# Side-chain preferences at the surface of a YqcC-like protein

A phenylalanine, set in a loop directly after a proline, marks the site examined here on a YqcC-like domain-containing protein from Gammaproteobacteria. Its partner is an 89-residue helical minibinder. All structures and outcomes are computational predictions, and no effect on binding has been measured experimentally.

Target sequence: MVAVLISQPVPTMTSPQNSQALAQAADCVLAVEQAMRDGGLWHTDVPTPAAMASRTPFCADTLAFTEWLQFIFVPRMRELIETGGPLPSASGIAVMAEAKLTGNSSAENLVIEVLAAFDRLVEREAG

Starting binder: SRLRRRLRRVEKREGKFTKEEYVDRLFDVVDEEYDDPELKEIIEELRKDAKEWAKKVSPKLFFGGMIVFWIEMAVEDAIKEVEEKKAKQ

A model of the two together, with the target as the first chain:
């Protein structure tokens, strides 16, 4: 434990896979937001602090799935990307989106499609 | 991070473990990574929350990768909470 802080800057600080992966993740996150805005899925009201602080996974007891995407997922992923990662080690958000987005609109289908691309990116980079 | 790699390596064969057993295996890894009693207390609350959620969701949704995703986020938040509390002392 004590030796961790002796690590030096990475001599090969350019990792084409890591930089490319972060750029791809950024594209996915932007596409999720854009699809939601264009399709009327982007909320104007901010959830309460209590709703946002739910300890139920994905705030399933207090937030709609689109609220979780907008107020938790998108901001958290932007922060990870802007700070250089790491990306999550596993992702299955598209499966959750399929279960939660049941209106069968073009906007919902696009969100699912983009989230599937995000899931594939995360799984590829983790493996 | 070391935690992320360890979580990915926990065996998740759907037919081998129940959802609750898989949650416990993931959280045993998390618990091993940290010694702080205050953090361990929060980790145990998160374990309980994850098991309650697991009971309510289909196996497809549960084993689809979202529980590991959520654990990573929740543990990072817990660490920040404990660190901020100590910084005020």
């Amino acid at each position: 434990m004590v030796a961790v802080l002796i690590s030096q800057p990475v001599p090969t600080m350019t990792s084409p896979q890591n930089s490319q992966a972060l750029a791809q993740a950024a594209d996915c996150v932007l596409a999720v937001e854009q699809a939601m805005r264009d399709g009327g899925l982007w909320h104007t009201d901010v959830p309460t602090p209590a709703a946002m602080a739910s300890r139920t996974p994905f705030c399933a007891d207090t937030l709609a799935f689109t609220e979780w995407l907008q107020f938790i997922f998108v901001p958290r992923m932007r922060e990870l990307i802007e700070t250089g990662g790491p990306l999550p080690s596993a992702s299955g958000i598209a499966v959750m989106a399929e279960a939660k987005l049941t209106g069968n609109s073009s906007a919902e289908n696009l969100v699912i499609e983009v989230l599937a691309a995000f899931d594939r990116l995360v799984e590829r980079e983790a493996g | 991070s070391r935690l992320r790699r360890r979580l990915r390596r926990v065996e998740k064969r759907e037919g081998k473990f129940t959802k609750e057993e898989y949650v416990d295996r993931l959280f045993d890894v998390v618990d091993e990574e940290y010694d702080d009693p205050e953090l361990k207390e929060i980790i145990e609350e998160l374990r309980k929350d994850a098991k309650e959620w697991a009971k309510k969701v289909s196996p497809k949704l549960f084993f689809g990768g979202m529980i590991v995703f959520w654990i990573e986020m929740a543990v990072e938040d817990a660490i920040k909470e404990v660190e901020e509390k100590k910084a005020k002392q």

That phenylalanine is the target's F58, which the binder meets with W53 from helix 3 and M66 and W70 from helix 4. Nearby, the binder's F69 sits in a hydrophobic pocket lined by the target's W68, F73, M77, P88 and I93, while its E72 hydrogen-bonds to target S89 and its D77 pairs with target R76.

Each variant is compared with the parent, the best design so far. Mutations always refer to the binder and are made in groups, so their individual contributions can only be inferred.

## 1. G65Y and K80E

In the model, G65Y with K80E appears to compromise binding severely. In helix 4, G65 lies close to the target's A90, S91 and G92, whereas tyrosine reaches toward F58 and M96. E80 gives up a marginal contact with target E79. The binder also loses V68's contact with A90 and E72's hydrogen bond to the S89 backbone, suggesting that the new ring pushes the helix off this loop.

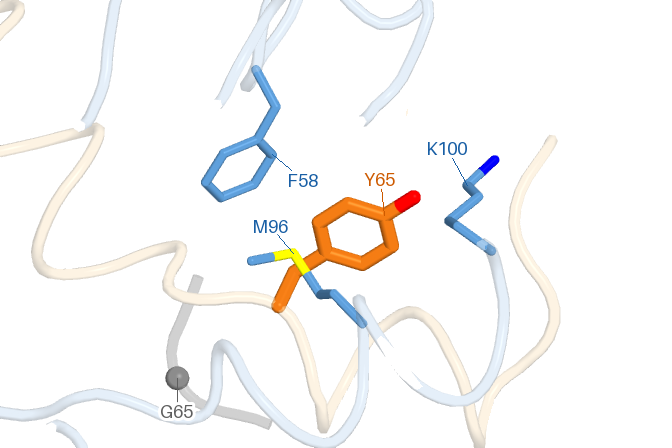
G65Y near target F58, M96 and K100, with the old binder laid onto the new pose, the old residue gray, the new orange and the target's residues blue. In every panel, a dashed line is a polar contact in that particular model; the text goes by what most predictions agree on, which may be fewer bonds.

## 2. V68P, E72D and M73R

What V68P, E72D and M73R produce is weaker predicted binding. Along helix 4, proline loses valine's contact with target A90, and the shorter D72 trades the S89 hydrogen bonds for a salt bridge with R76. R73 leaves R76 for the target's I72 and M52 backbone. The pose shifts, perhaps because proline strains the helix just as its hold on S89 is released.

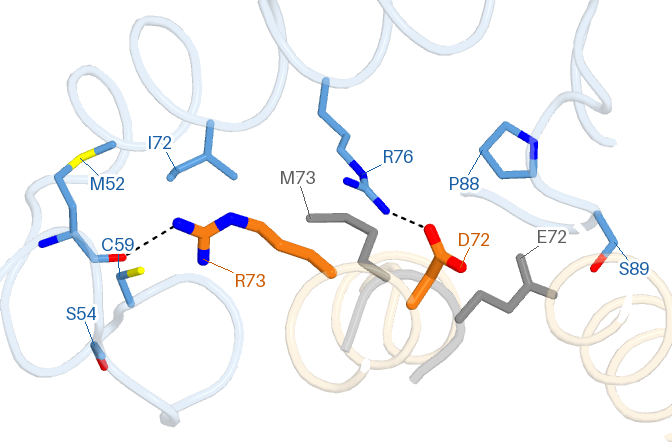
M73R and E72D with target M52, I72, R76 and S89.

## 3. R4K and R8M

Once R4K and R8M are made, the binder is expected to grip the target more loosely than the parent does. In helix 1, R4 rests against target P86 and S89, but K4 only grazes P88 and S89. M8 keeps S89 and exchanges A126 for A90. An uncharged methionine may be less suited to this partly polar edge.

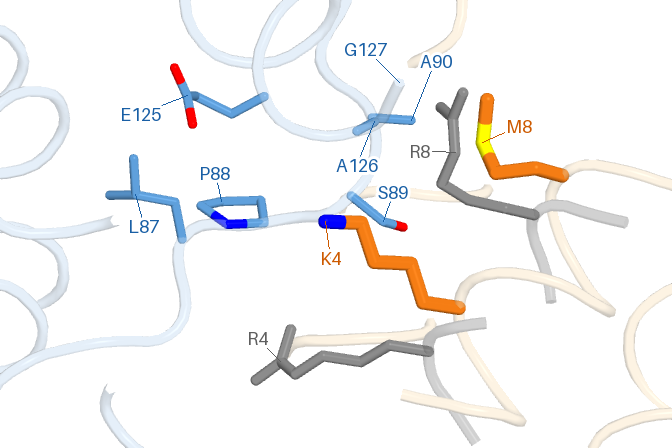
R4K and R8M beside target P88, S89, A90 and A126.

## 4. R8H and E76W

The computed effect of R8H with E76W is to reduce binding. Histidine scarcely reaches the target's S89 and A126, both within arginine's span. In helix 4, W76 turns a glancing contact with target R76 into packing against R76, E79 and L80. The added surface brings no net benefit, possibly because reach at position 8 matters more.

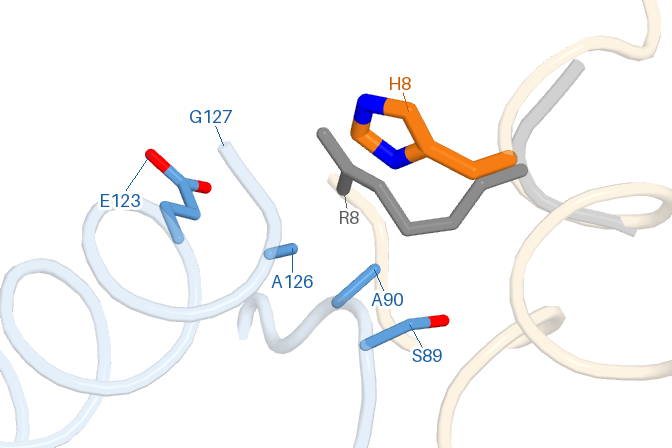
R8H near target S89, E123 and A126.

## 5. R4K and W53Y

If R4K and W53Y are engineered into the binder, the target is predicted to find it a tighter partner. K4 here retains target P86 and S89, and Y53, in helix 3, lies against P57 and F58 as tryptophan does. These contacts do not explain the gain, although R4K's appearance in both variants 3 and 5 shows that its companions matter. This variant becomes the parent.

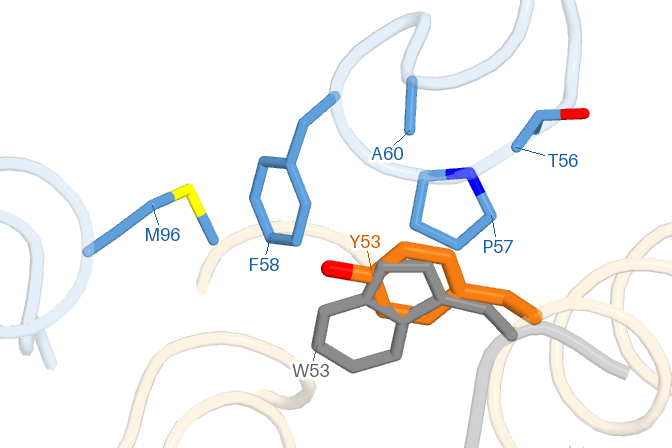
W53Y beside target P57 and F58.

## 6. Y53A, M66I and F69Y

Applied to the new parent, Y53A, M66I and F69Y strongly disfavor modeled binding. A53 keeps target P57 but loses F58, and I66 keeps F58 and G92 but loses I93 and M96. Y69 gains F58 while withdrawing from F73, M77, A90 and S91. Hydrophobic packing thins at all three positions, and a hydroxyl is probably costly to bury in the pocket.

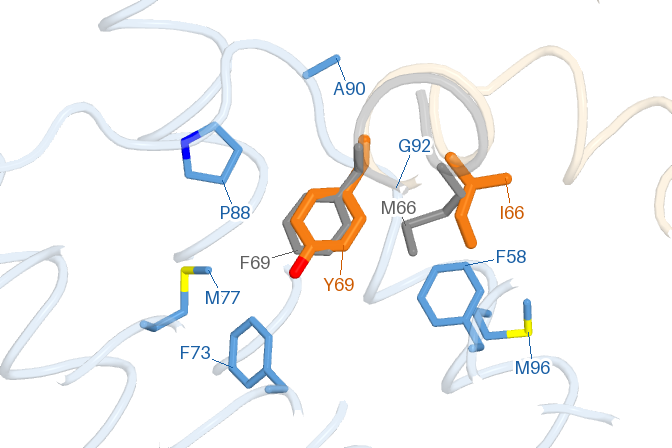
F69Y and M66I among target F58, F73, M77, G92 and M96.

## 7. E11Y, L61Y and F63K

According to the model, E11Y, L61Y and F63K together boost binding. In helix 1, E11 sits near the like charge of target E123; tyrosine instead hydrogen-bonds to E123 and packs against it and A90. In the loop before helix 4, Y61 retains target A99 but releases V95, which K63 contacts as F63 does not. The binder's R8 also gains a hydrogen bond to the S89 backbone, and F69 reaches target F118.

Replacing repulsion with a hydrogen bond is a plausible source of the gain. All three mutations are carried forward.

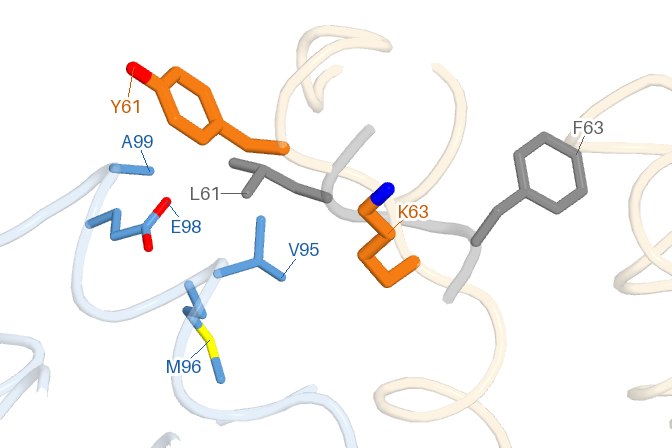
L61Y and F63K near target V95 and A99.

## 8. D49W and Y61F

D49W and Y61F yield essentially unaltered binding in the prediction. W49, in helix 3, lies against target R55 just as aspartate does, and F61 preserves the contact with A99. Neither the charge at 49 nor the hydroxyl at 61 seems essential, unless their effects cancel. The parent is retained.

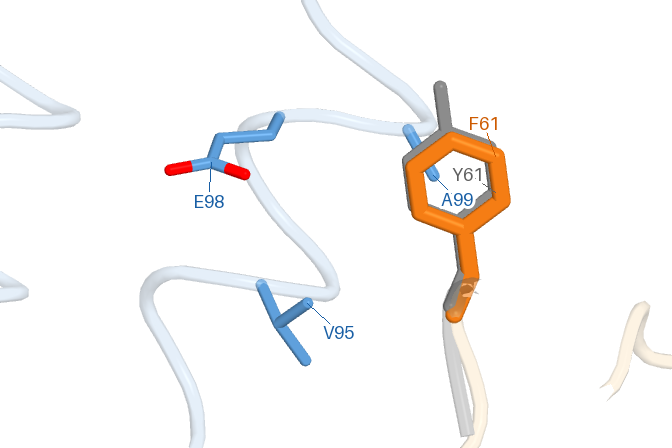
Y61F beside target V95, E98 and A99.

## 9. L46Q, F69H and E76L

With L46Q, F69H and E76L in place, the binder is expected to hold the target far more loosely. Q46 maintains helix 3's contact with target R55, and L76 drops only a faint one with R76. The conspicuous change is H69, which keeps P88 and I93 but loses W68, F73, M77, S91 and F118. A smaller, polar ring appears poorly matched to this hydrophobic pocket.

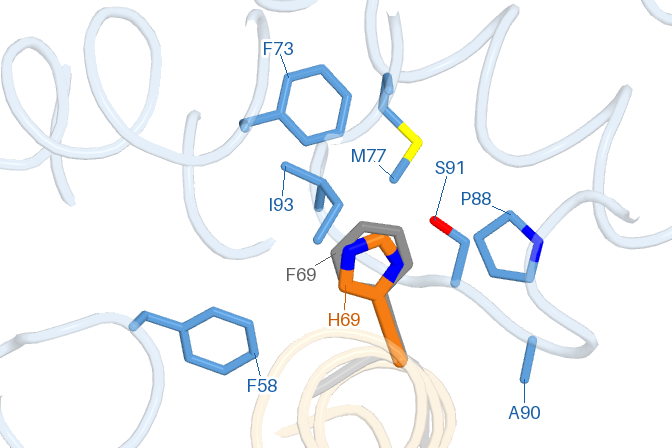
F69H among target F73, M77, P88 and I93.

## 10. V68I, M73D and D77E

What V68I, M73D and D77E do is sharply reduce predicted binding. I68 still touches target A90. D73 forms a salt bridge with target R76 in place of methionine's packing, while E77 loses the bridge made by aspartate. The arginine may be better served by a nonpolar neighbor along its side chain and an acid one helical turn away.

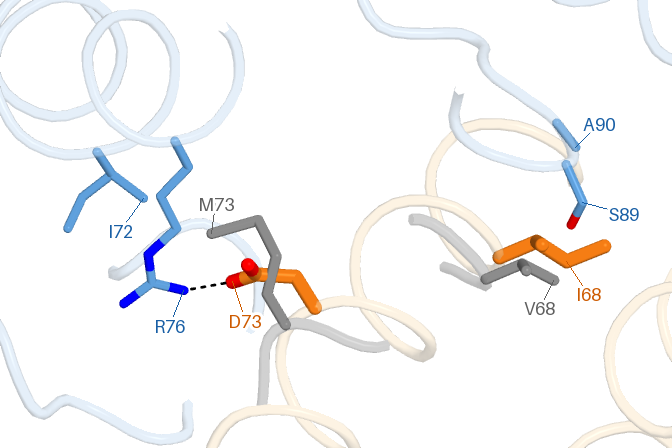
M73D and V68I with target R76, S89 and A90.

## 11. E45Q and F69Y

Given E45Q and F69Y, the target should find the modeled binder a looser partner. Neutral Q45, in helix 3, cannot sustain glutamate's salt bridge with target R55. Y69 retains W68, F73, M77 and P88 but loses S91, I93 and F118. As in variant 6, tyrosine engages the pocket incompletely, although the lost charge pair may also contribute.

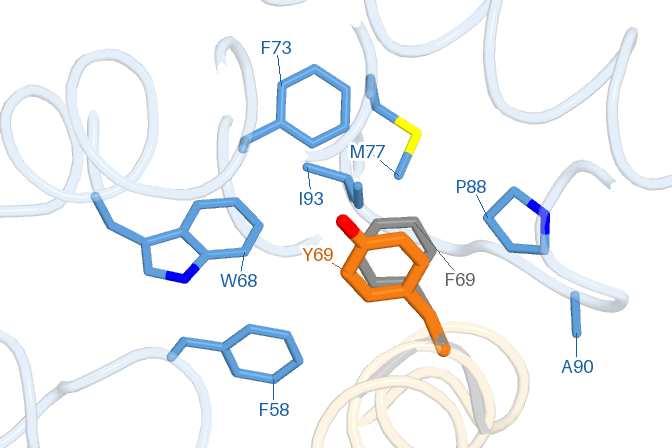
F69Y among target W68, F73, M77, P88 and I93.

## 12. D49G and M66A

Introduced into the parent, D49G and M66A favor binding in the calculation. G49 only brushes target R55, T56 and P57, and A66 keeps F58 and G92 while giving up M96. Their neighbors gain, however: the binder's E45 packs against R55, A50 against P57 and Y53 against T56. Removing bulk may let helix 3 settle closer to the target loop. This variant becomes the parent.

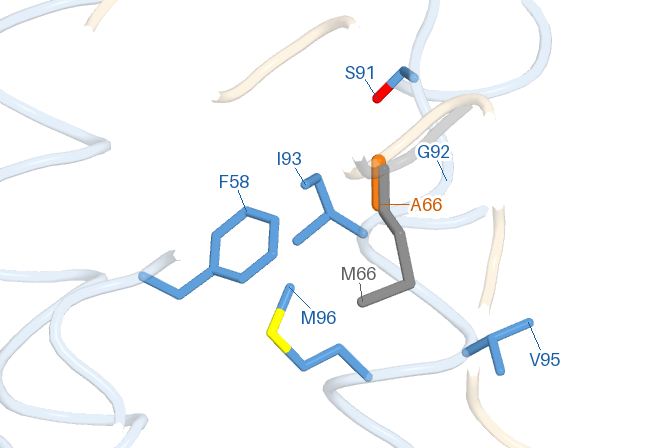
M66A near target F58, G92 and M96.

## 13. F69T and D77Y

By this modeling, F69T with D77Y appears to impair binding greatly. Threonine hydrogen-bonds to the target's A90 backbone and keeps P88 and I93, but no longer reaches M77 or the pocket's aromatic residues. Y77 abandons the salt bridge with R76 to contact target A53. The new interactions seem small compensation for an underfilled pocket and a lost charge pair.

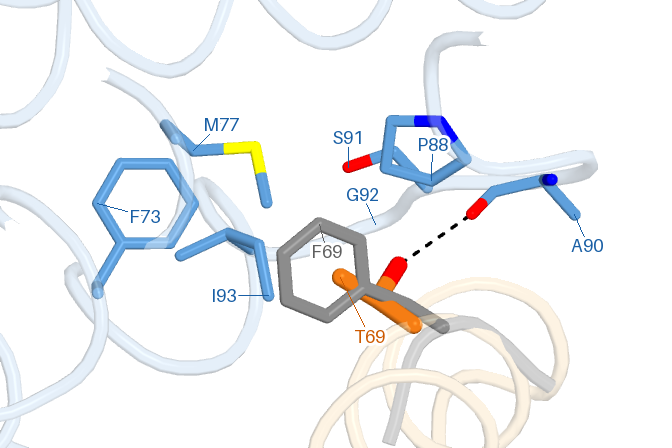
F69T with target F73, M77, P88, A90 and I93.

## 14. Y11F and F69A

The result of Y11F and F69A is weaker computed binding. Without its hydroxyl, F11 keeps target A90 but loses both packing and hydrogen bonding to E123. A69 touches only P88, largely vacating the pocket. Either loss could contribute, and the contacts do not explain why the decline is milder than in the histidine and threonine variants.

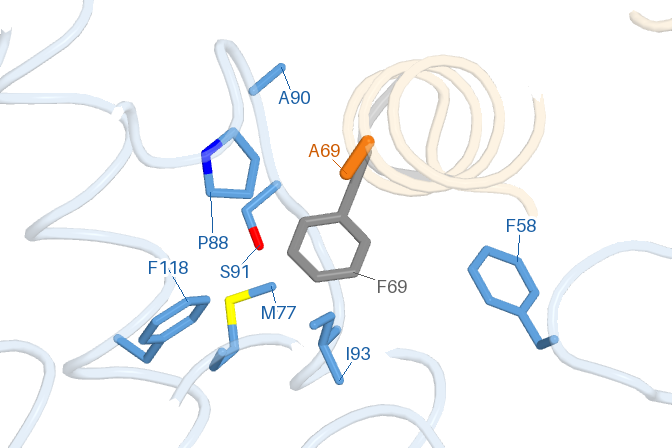
F69A among target M77, P88, I93 and F118.

## 15. A50N and V68D

Once A50N and V68D are introduced, the predicted grip is much looser than the parent's. N50 remains against target P57, but D68 makes only fleeting contact with A90. Helix 1 also suffers: K4 loses its hydrogen bond to the target's L87 backbone, and Y11 its packing against A90 and E123. A charge beside the nonpolar A90 may unsettle this whole edge.

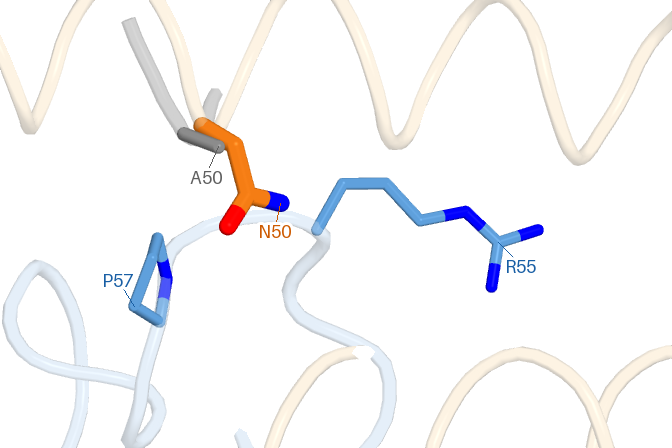
A50N beside target R55 and P57.

## 16. Y53R, K63M and E81G

In the calculation, Y53R, K63M and E81G reduce binding substantially. R53 retains target T56, P57 and A60, but loses F58 and brings a positive charge near K100. M63 no longer holds V95, and G81 removes helix 4's salt bridge with R55. Lost aromatic packing and poorer charge matching probably act together.

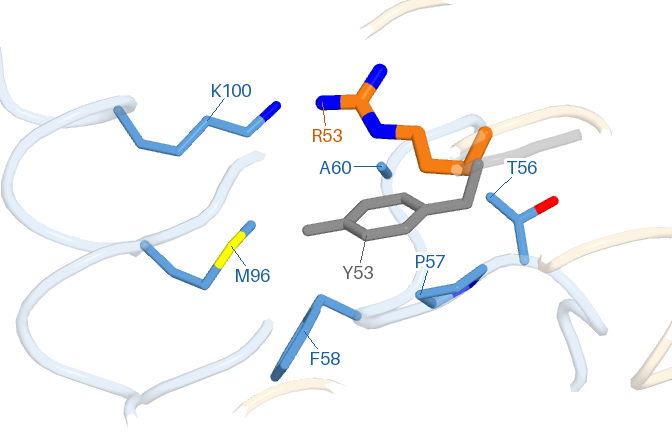
Y53R with target T56, P57, F58, A60 and K100.

## What the target wants from a binder

The best design is variant 12, carrying R4K, E11Y, D49G, W53Y, L61Y, F63K and M66A. Its interface is modeled with confidence, and its predicted binding is far better than that of the starting design.

Final binder: SRLKRRLRRVYKREGKFTKEEYVDRLFDVVDEEYDDPELKEIIEELRKGAKEYAKKVSPKYFKGGAIVFWIEMAVEDAIKEVEEKKAKQ

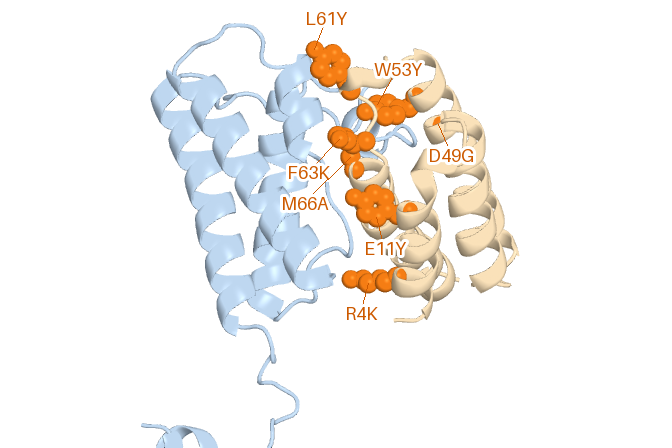
The final complex, with the target pale blue, the binder pale orange and the side chains that differ from the start as orange spheres.

The predictions favor phenylalanine at binder position 69, filling the pocket formed by the target's W68, F73, M77, P88, I93 and F118. Every variant placing tyrosine, histidine, threonine or alanine there fares worse, though each carries other mutations. Around target P57 and F58, they favor aromatic side chains at binder positions 53 and 70, the latter never varied, with small residues at 49, 50, 65 and 66.

Along the target's S89 and A90, the preferred binder offers valine at 68, a hydrogen-bonding glutamate at 72 and a long arginine at 8, with tyrosine at 11 bonding to target E123. The target's arginines are best met by the binder's E45 and E81 for R55, and by D77, supported by nonpolar M73, for R76. An aromatic at 61 and lysine at 63 cover target A99 and V95.

The modeled results argue against bulk at 65, proline or charge at 68, a charged residue at 73, and like charges facing target E123 or K100. Overall, they favor a filled hydrophobic pocket, room for close approach to the target's loops, and complementary polar groups around the rim.